# Reviewing a minibinder for a Eucalyptus pectinesterase inhibitor domain

An arginine near the start of a helix is the most distinctive residue of this site, offering both a charged side chain and an accessible backbone. The target is a pectinesterase inhibitor domain-containing protein from Eucalyptus, and the binder is a 63-residue minibinder with two helices joined by a loop.

Target sequence: MLNVTTAEAADTLSYIKALVKRKVDPAEAKPLEYCAGLYSPMARLTLPLAAKALIQGRYRFADYRLAEAAMQPPTCEGRFGGAVESPLTDRNVLAHDLCAVSMDIVNQLMKG

Starting binder sequence: MKREELIKKFIKAVEIAKEILAEYAESFPGKDEKRDKIAKELFLALSIIRHEAKRFLKALEEE

Predicted complex (target, then binder):
């Protein structure tokens, strides 16, 4: 589960960077750059730390890191509004839902 | 030069605080769900602060 979640976050980061590269108008590029700043540490740090914690049996540590990761896609989506429609809505929903499922699994492990 | 270094140190300090809080939660599992929720919310607030501090650093570097 966490390998899939990390891969989805990294793919979304790559997709965001490609979109930023194509945008000339700062009004369109700024929300995308903001989202890249959320997804980059999510894919490169937060989710890998959660995976390491799970391997070590540190379920509360994993839960905290998954919750951190789960907040990033909705935060990214919320940056869009006004005149710019989000091109990331489906990806943000998927990334959030994968984190939420992973947290549910971790919580079941804590219950034993 | 020096101001950017100070903000980088602040960012590192925030990440260290997050690690300490997560270690606390792991080492002393709560018997009270309310306390566990507050600790988790604090961890998430620190994550927001770290993100905004990185944006601040980027703005300084662009001057």

That arginine is target R60. Binder D36 pairs with its side chain, while binder E26 hydrogen-bonds to the backbone of target R60 and F61. Further along, binder F43 lies against target Y64, R65 and E68, and binder H51 reaches target Y34, G37 and L38.

All structures, and all verdicts on whether binding rises, falls or holds, come from computation rather than measurement. Each design applies substitutions to the best binder so far, the incumbent, and is compared with it.

## 1. E26K

On this prediction, E26K would make binding much weaker, and no reliable complex emerges. The original glutamate, in helix 1, packs against target R58 and accepts hydrogen bonds from the backbone of target R60 and F61. Lysine cannot accept those bonds and brings positive charge between two arginines, which probably explains the loss.

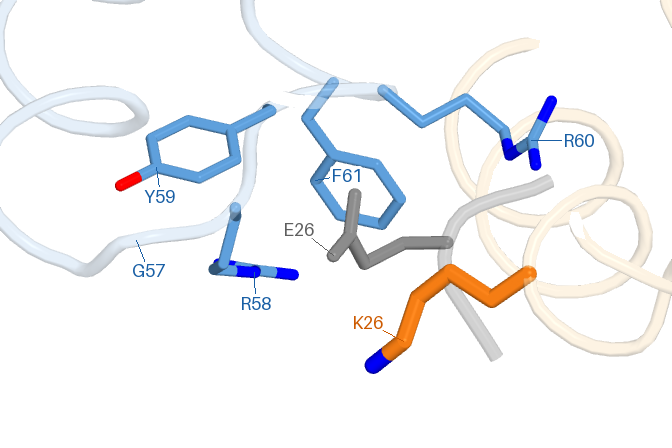
E26K beside target R58, R60 and F61, with the old side chain in gray, the new one in orange and target residues in blue. Throughout, dashed lines are the polar contacts of just the one model drawn; a bond that most other predictions lack is treated as absent in the text.

## 2. A25D/L44F/H51W

A25D/L44F/H51W may render the binder far less potent than the incumbent, and the model cannot place it with confidence. Binder A25 originally touches target Y64, L44 rests on target A67, E68 and M71, and H51 meets target Y34 and L38. All the replacements are larger, so crowding is plausible, but none can be singled out.

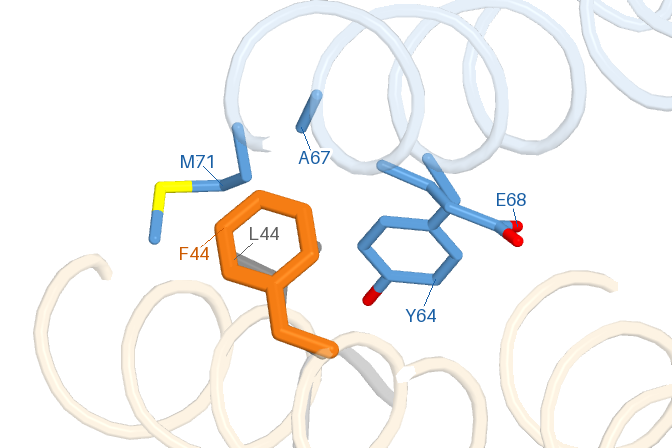
L44F with target Y64, A67, E68 and M71.

## 3. A22S/K40I/I48V

Predicted affinity after A22S/K40I/I48V stands below that of the incumbent, with the binding geometry uncertain. Isoleucine cannot keep the salt bridge from binder K40 to target D63. Serine adds polarity against target F61, and valine shortens the side chain touching target M71. Any of these could contribute.

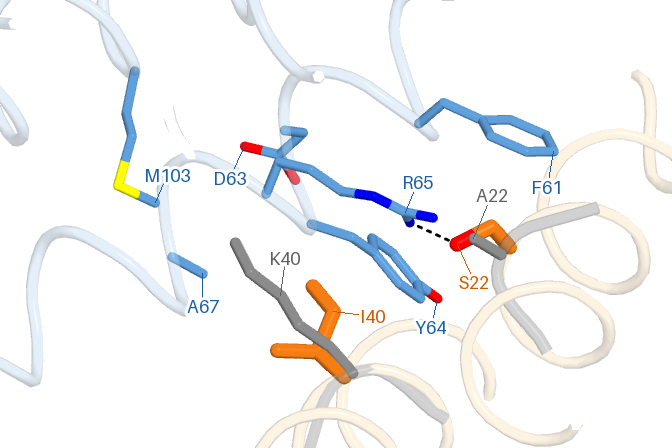
K40I and A22S with target F61, D63, Y64 and A67.

## 4. A22G/A25G/F28L

The A22G/A25G/F28L variant is predicted to be a stronger binder and becomes the incumbent. The helix 1 alanines had packed on target F61 and Y64, which G22 now only grazes. The backbones of binder G25 and loop residue L28 gain hydrogen bonds to target R60. Elsewhere, binder E19 meets target F61, E26 bonds to the backbone of target Y59, and D36 bonds to target Y64.

Glycine usually costs helix stability, but losing the methyl groups may let this end of the binder settle closer. The gain belongs to the set as a whole.

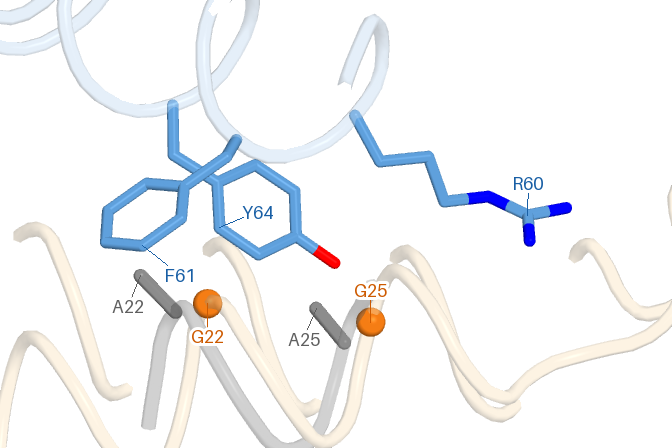
A25G and A22G with target R60, F61 and Y64.

## 5. E15R/F43L/R50A

E15R/F43L/R50A is expected to weaken binding sharply and gives no dependable pose. Arginine at 15 replaces a salt-bridge partner of target R65 with a like charge. Leucine at 43 removes the helix 2 ring that spans target F61, Y64, R65 and E68. Binder R50 only brushes the target, so the other substitutions are likelier causes.

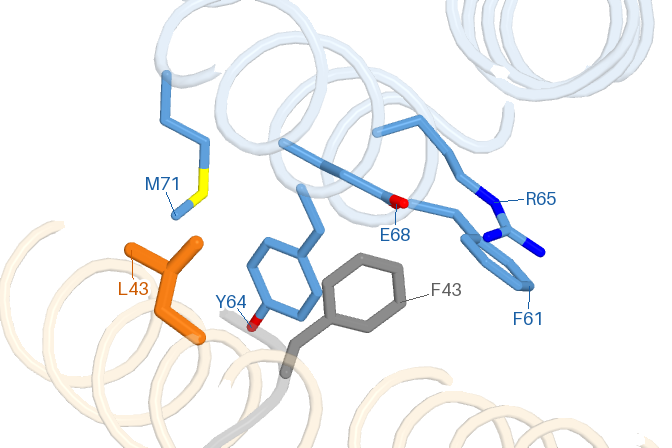
F43L laid onto the incumbent's pose, with target F61, Y64, R65 and E68.

## 6. E23Y/E26I/D36F

E23Y/E26I/D36F may leave the binder much less potent, and its placement is unresolved. The incumbent's E23 pairs with target R58, E26 binds the backbone of target Y59 through F61, and D36 bonds to target R60 and Y64. Exchanging these acids for largely nonpolar side chains probably deprives the arginine-rich patch of its partners.

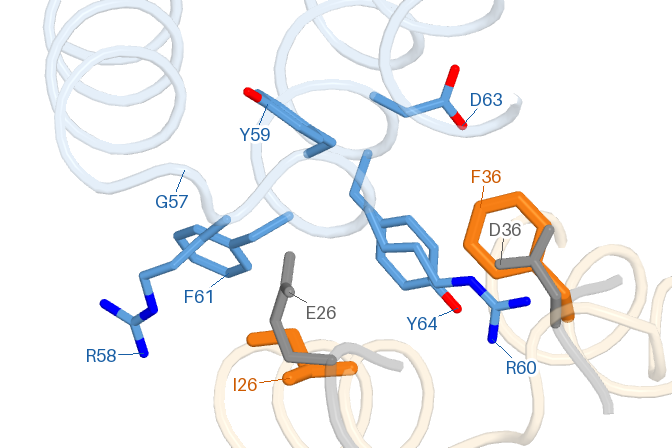
E26I and D36F with target R58, Y59, R60, F61 and Y64.

## 7. G30Y/K31E/F43Q

Modelled affinity after G30Y/K31E/F43Q falls far below the incumbent's, without a convincing complex. Binder G30 and K31 sit in the loop and make only glancing contact with target R60. Glutamine at 43 puts a flexible polar group where a ring packed against target F61 and Y64. That is a plausible cause, although the loop's shape may also change.

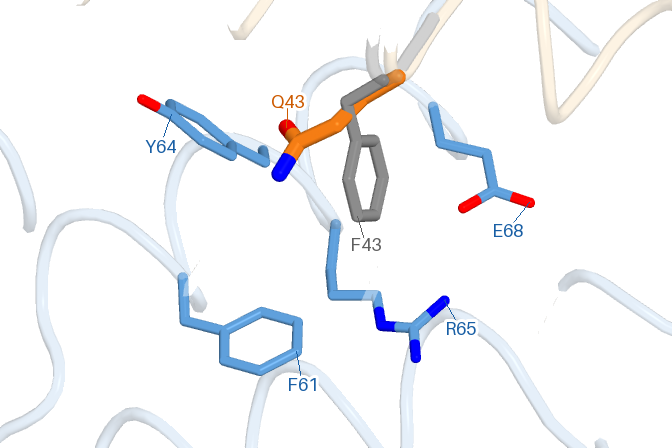
F43Q superimposed on the incumbent's pose, with target F61, Y64, R65 and E68.

## 8. L28E/F43V/R55D

The L28E/F43V/R55D variant is computed to be a much weaker binder, with no settled orientation. Valine is hydrophobic but probably too short to cover the surface under binder F43. The design also charges the loop position whose backbone binds target R60, and replaces the arginine resting on target Y34. Any relief of repulsion from target R79 appears insufficient to compensate.

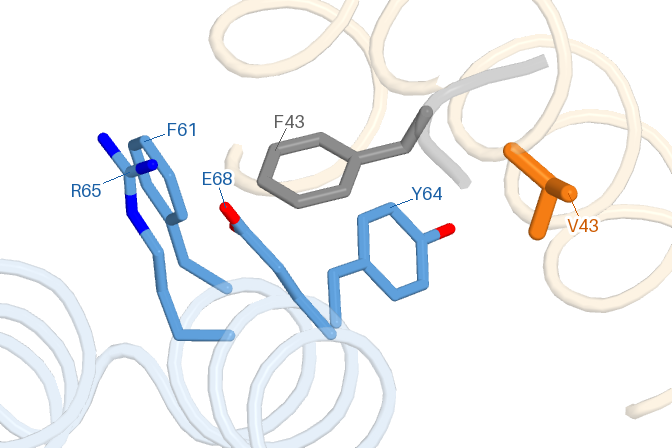
F43V placed on the incumbent's pose, with target F61, Y64, R65 and E68.

## 9. G30I/H51Y/R55H

On this prediction, G30I/H51Y/R55H would make binding stronger, so it is carried forward. Binder I30 gains a backbone hydrogen bond to target R60, and D36 now packs against that arginine too. Y51 keeps the histidine's packing on target Y34 and L38 but loses its hydrogen bond to Y34. H55 gives up steady target contact, removing a positive charge near target R79. A firmer loop and less repulsion could both help.

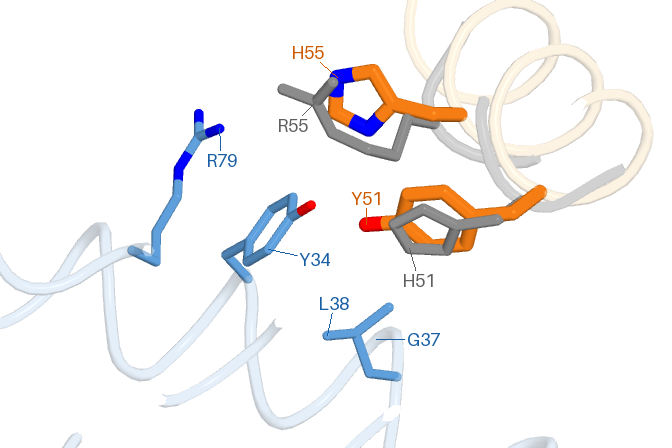
H51Y and R55H with target Y34, G37, L38 and R79.

## 10. E19Y/P29E/D36W

E19Y/P29E/D36W is predicted to render the binder far less potent than the incumbent. Binder W36 packs broadly on target R60, D63, Y64 and M110, but forfeits the salt bridge to R60 and the side-chain hydrogen bond to Y64. Y19 still touches target F61 but cannot pair with target R65. E29 retains proline's backbone bond to target R60.

Binder I30 also loses its bond to target R60, F43 its contact with target F61, and S47 its bond to target E68. Added bulk seems a poor trade for these specific interactions.

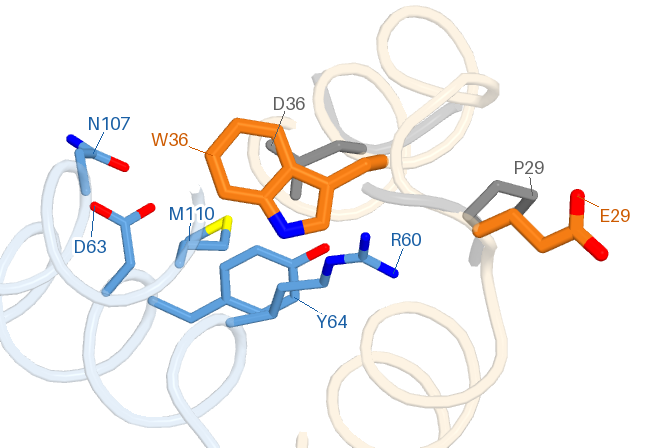
D36W and P29E with target R60, D63, Y64 and M110.

## 11. K18R/A39P/F43M

Expected affinity after K18R/A39P/F43M stands well below the incumbent's, and no trustworthy pose results. Arginine conserves the charge with which binder K18 pairs with target E68. Proline at 39 is more drastic, probably distorting helix 2 where it touches target Y64, and methionine removes the ring at 43 one turn later.

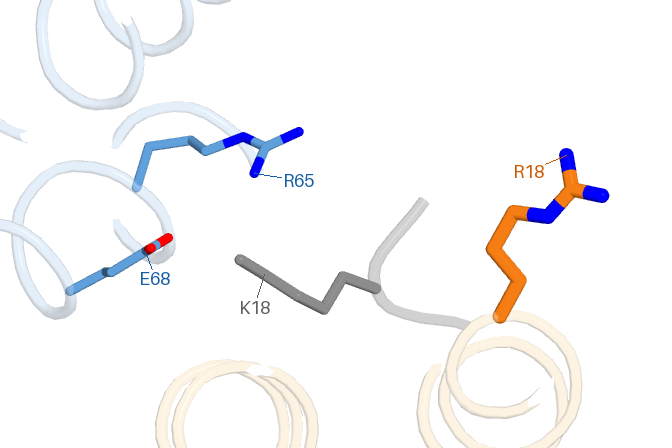
K18R laid onto the incumbent's pose, with target R65 and E68.

## 12. E15P/E26A/D36E

The E15P/E26A/D36E variant is predicted to bind much more weakly and cannot be positioned reliably. Alanine at 26 has nothing with which to accept hydrogen bonds from the backbone of target Y59 through F61. Glutamate at 36 keeps its charge but may overreach target R60 and Y64. Proline at 15, near target R65, could separately disrupt helix 1.

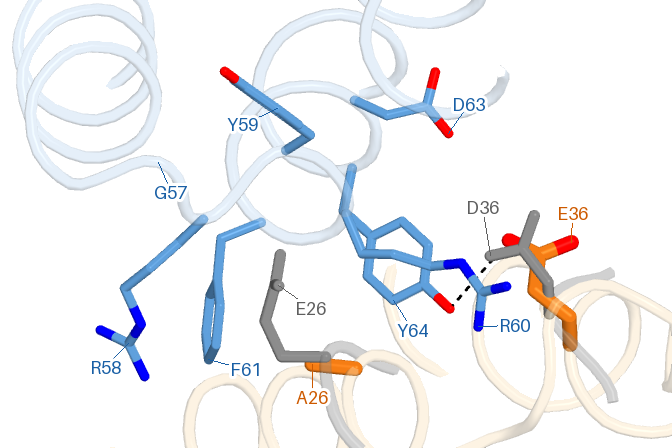
D36E and E26A with target R58, Y59, R60, F61 and Y64.

## 13. K54M

K54M is expected to strengthen binding and becomes the incumbent. The lysine, late in helix 2, has no steady target contact, whereas methionine packs on target P41. An uncharged, flexible side chain plausibly suits that nonpolar ring. Binder Y51 also gains hydrogen bonds to target T46 and E68, although binder E15 comes near the like-charged E68.

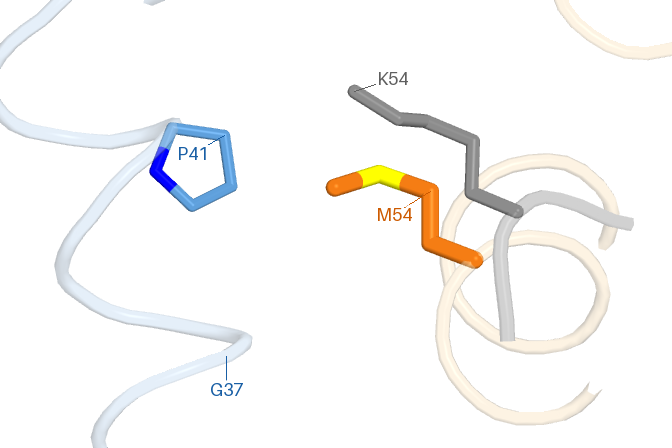
K54M with target G37 and P41.

## 14. G22V/D36I/K40F

G22V/D36I/K40F may make the binder far less potent, leaving the complex poorly defined. The salt bridges from binder D36 to target R60 and from binder K40 to target D63 both become impossible. Valine also adds a branched side chain at 22, where there may be little room beside target F61 and Y64.

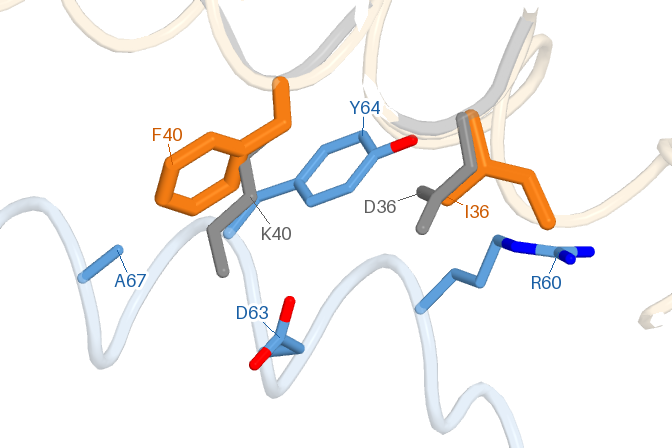
K40F and D36I superimposed on the incumbent's pose, with target R60, D63, Y64 and A67.

## 15. E26H/D36E/F43M

Computed affinity after E26H/D36E/F43M lies far below the incumbent's, with no credible arrangement on the target. Histidine is probably a poor substitute for the carboxylate that binds the backbone of target Y59 through F61. The longer acid facing target R60 and the loss of the ring against target Y64 may add to the damage, but their shares are unknown.

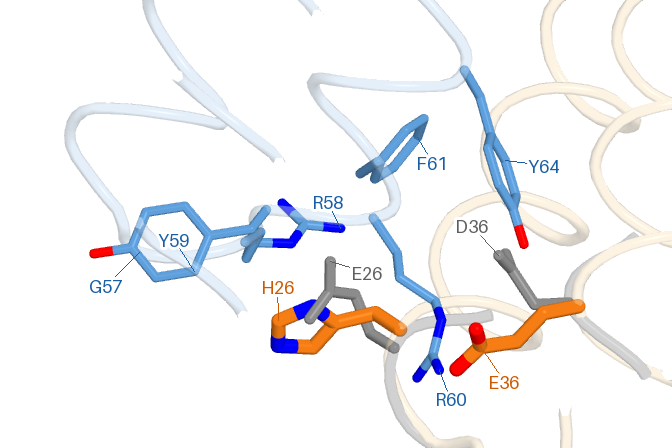
E26H and D36E placed on the incumbent's pose, with target R58, Y59, R60, F61 and Y64.

## 16. E26D/S47A/R50Q

The E26D/S47A/R50Q variant is modelled as a stronger binder and takes over as incumbent. Binder D26 preserves the glutamate's packing on target R58 and R60 and its backbone bonds to target Y59 through F61, so a shorter acid fits. A47 still packs on target E68, which Q50 only skims. Binder positions 47 and 51 lose their hydrogen bonds to that glutamate, while E15 is no longer close to it. These contacts do not clearly explain the gain.

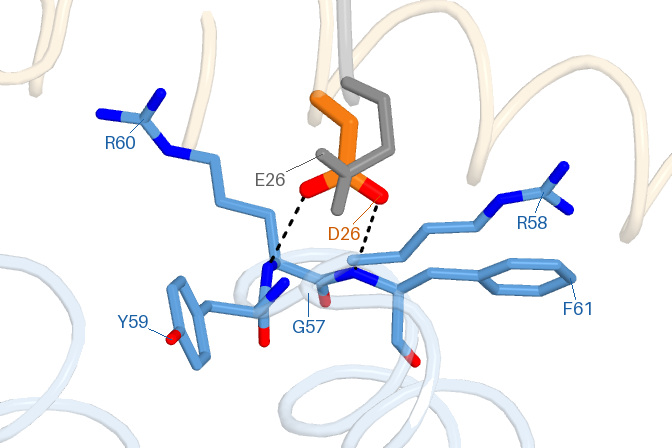
E26D with target R58, Y59, R60 and F61.

## 17. K40N

On this prediction, K40N would make binding weaker. Asparagine still packs on target Y64, but it is short and neutral, and the salt bridge to target D63 disappears. As a lone substitution, it gives good grounds to infer that this charge pair contributes.

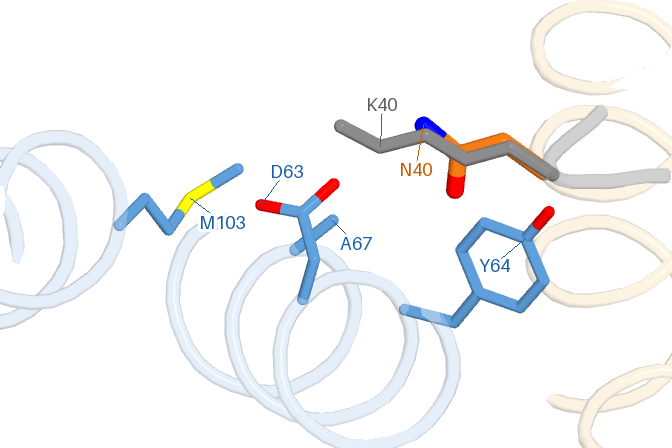
K40N with target D63, Y64 and A67.

## 18. K12E/K31T/F56E

K12E/K31T/F56E may render the binder much less potent, and the model finds no secure pose. Target contacts do not explain this: binder K12 and F56 have no steady ones, and K31 barely reaches target R60. Replacing a hydrophobic ring with an acid and reversing a charge might instead destabilize the binder's own fold.

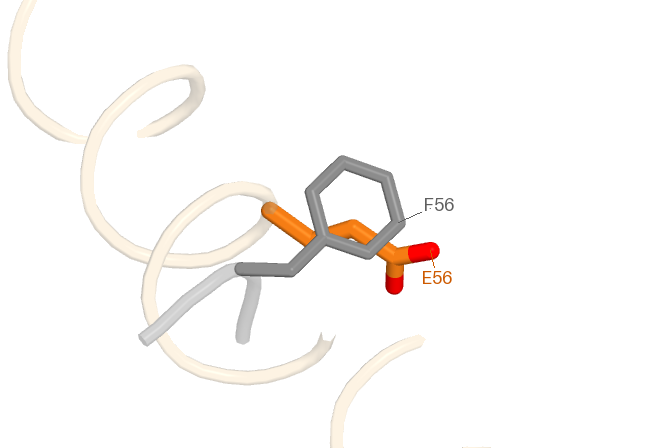
F56E laid onto the incumbent's pose, with no target residue close enough to be drawn.

## 19. E15Y/K18E/I30S

Predicted affinity after E15Y/K18E/I30S stands below that of the incumbent. Binder Y15 loses the salt bridge to target R65 and only grazes target L49 and R65. E18 takes over that bridge, but faces target E68 with a like charge where lysine had paired with it. S30 keeps the backbone bond to target R60 but loses isoleucine's packing on target M110, and binder E19 leaves target F61. The new bridge apparently does not cover these losses.

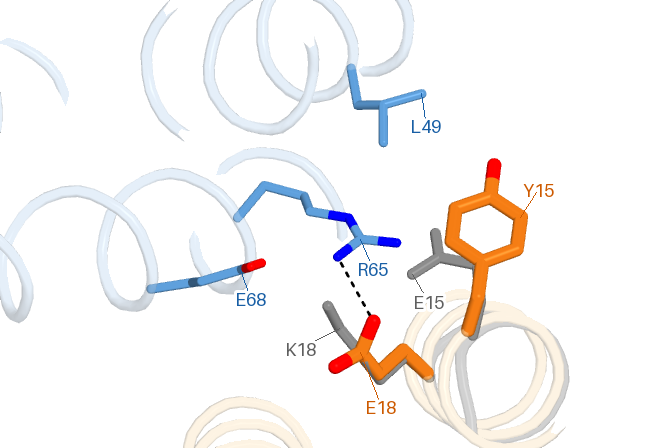
K18E and E15Y with target L49, R65 and E68.

## The resulting binder

Design 16 is the overall best, carrying A22G/A25G/E26D/F28L/G30I/S47A/R50Q/H51Y/K54M/R55H. It is predicted to bind far more strongly than the starting design, with a confidently modelled interface.

Final binder sequence: MKREELIKKFIKAVEIAKEILGEYGDSLPIKDEKRDKIAKELFLALAIIQYEAMHFLKALEEE

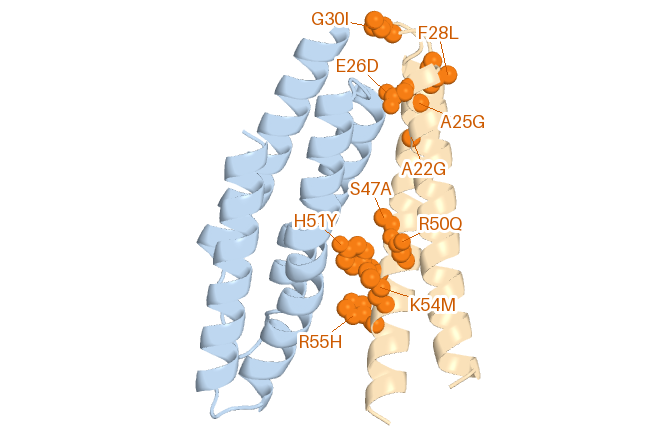
The whole final complex, with the target in pale blue, the binder in pale orange and side chains that differ from the start as orange spheres.

## What this target wants

The predictions favor a binder that surrounds target R60. Position 26 wants aspartate or glutamate to meet the backbone of target Y59 through F61, and position 36 suits aspartate, bridging target R60 and Y64. The binder backbone at 25 and 28 through 30 adds hydrogen bonds to R60. Glycines at 22 and 25, leucine at 28 and isoleucine at 30 support this arrangement, though none is tested alone.

Along helix 2, the predictions favor lysine at 40 opposite target D63 and phenylalanine at 43 against target F61, Y64 and R65. Every design replacing F43 or D36 fares much worse, always alongside other substitutions. Binder L44 and I48 cover target M71, and Y51 ends up against target L38, P41, E68 and Q72. Methionine is favored over lysine at 54, although its contact with target P41 is not retained in the final model. On helix 1, E15, K18 and E23 complement target R65, E68 and R58 respectively.

The predictions argue against a positive charge at 26, trading salt bridges for hydrophobic bulk and, more tentatively, placing proline inside either helix or charging hydrophobic residues that may support the fold.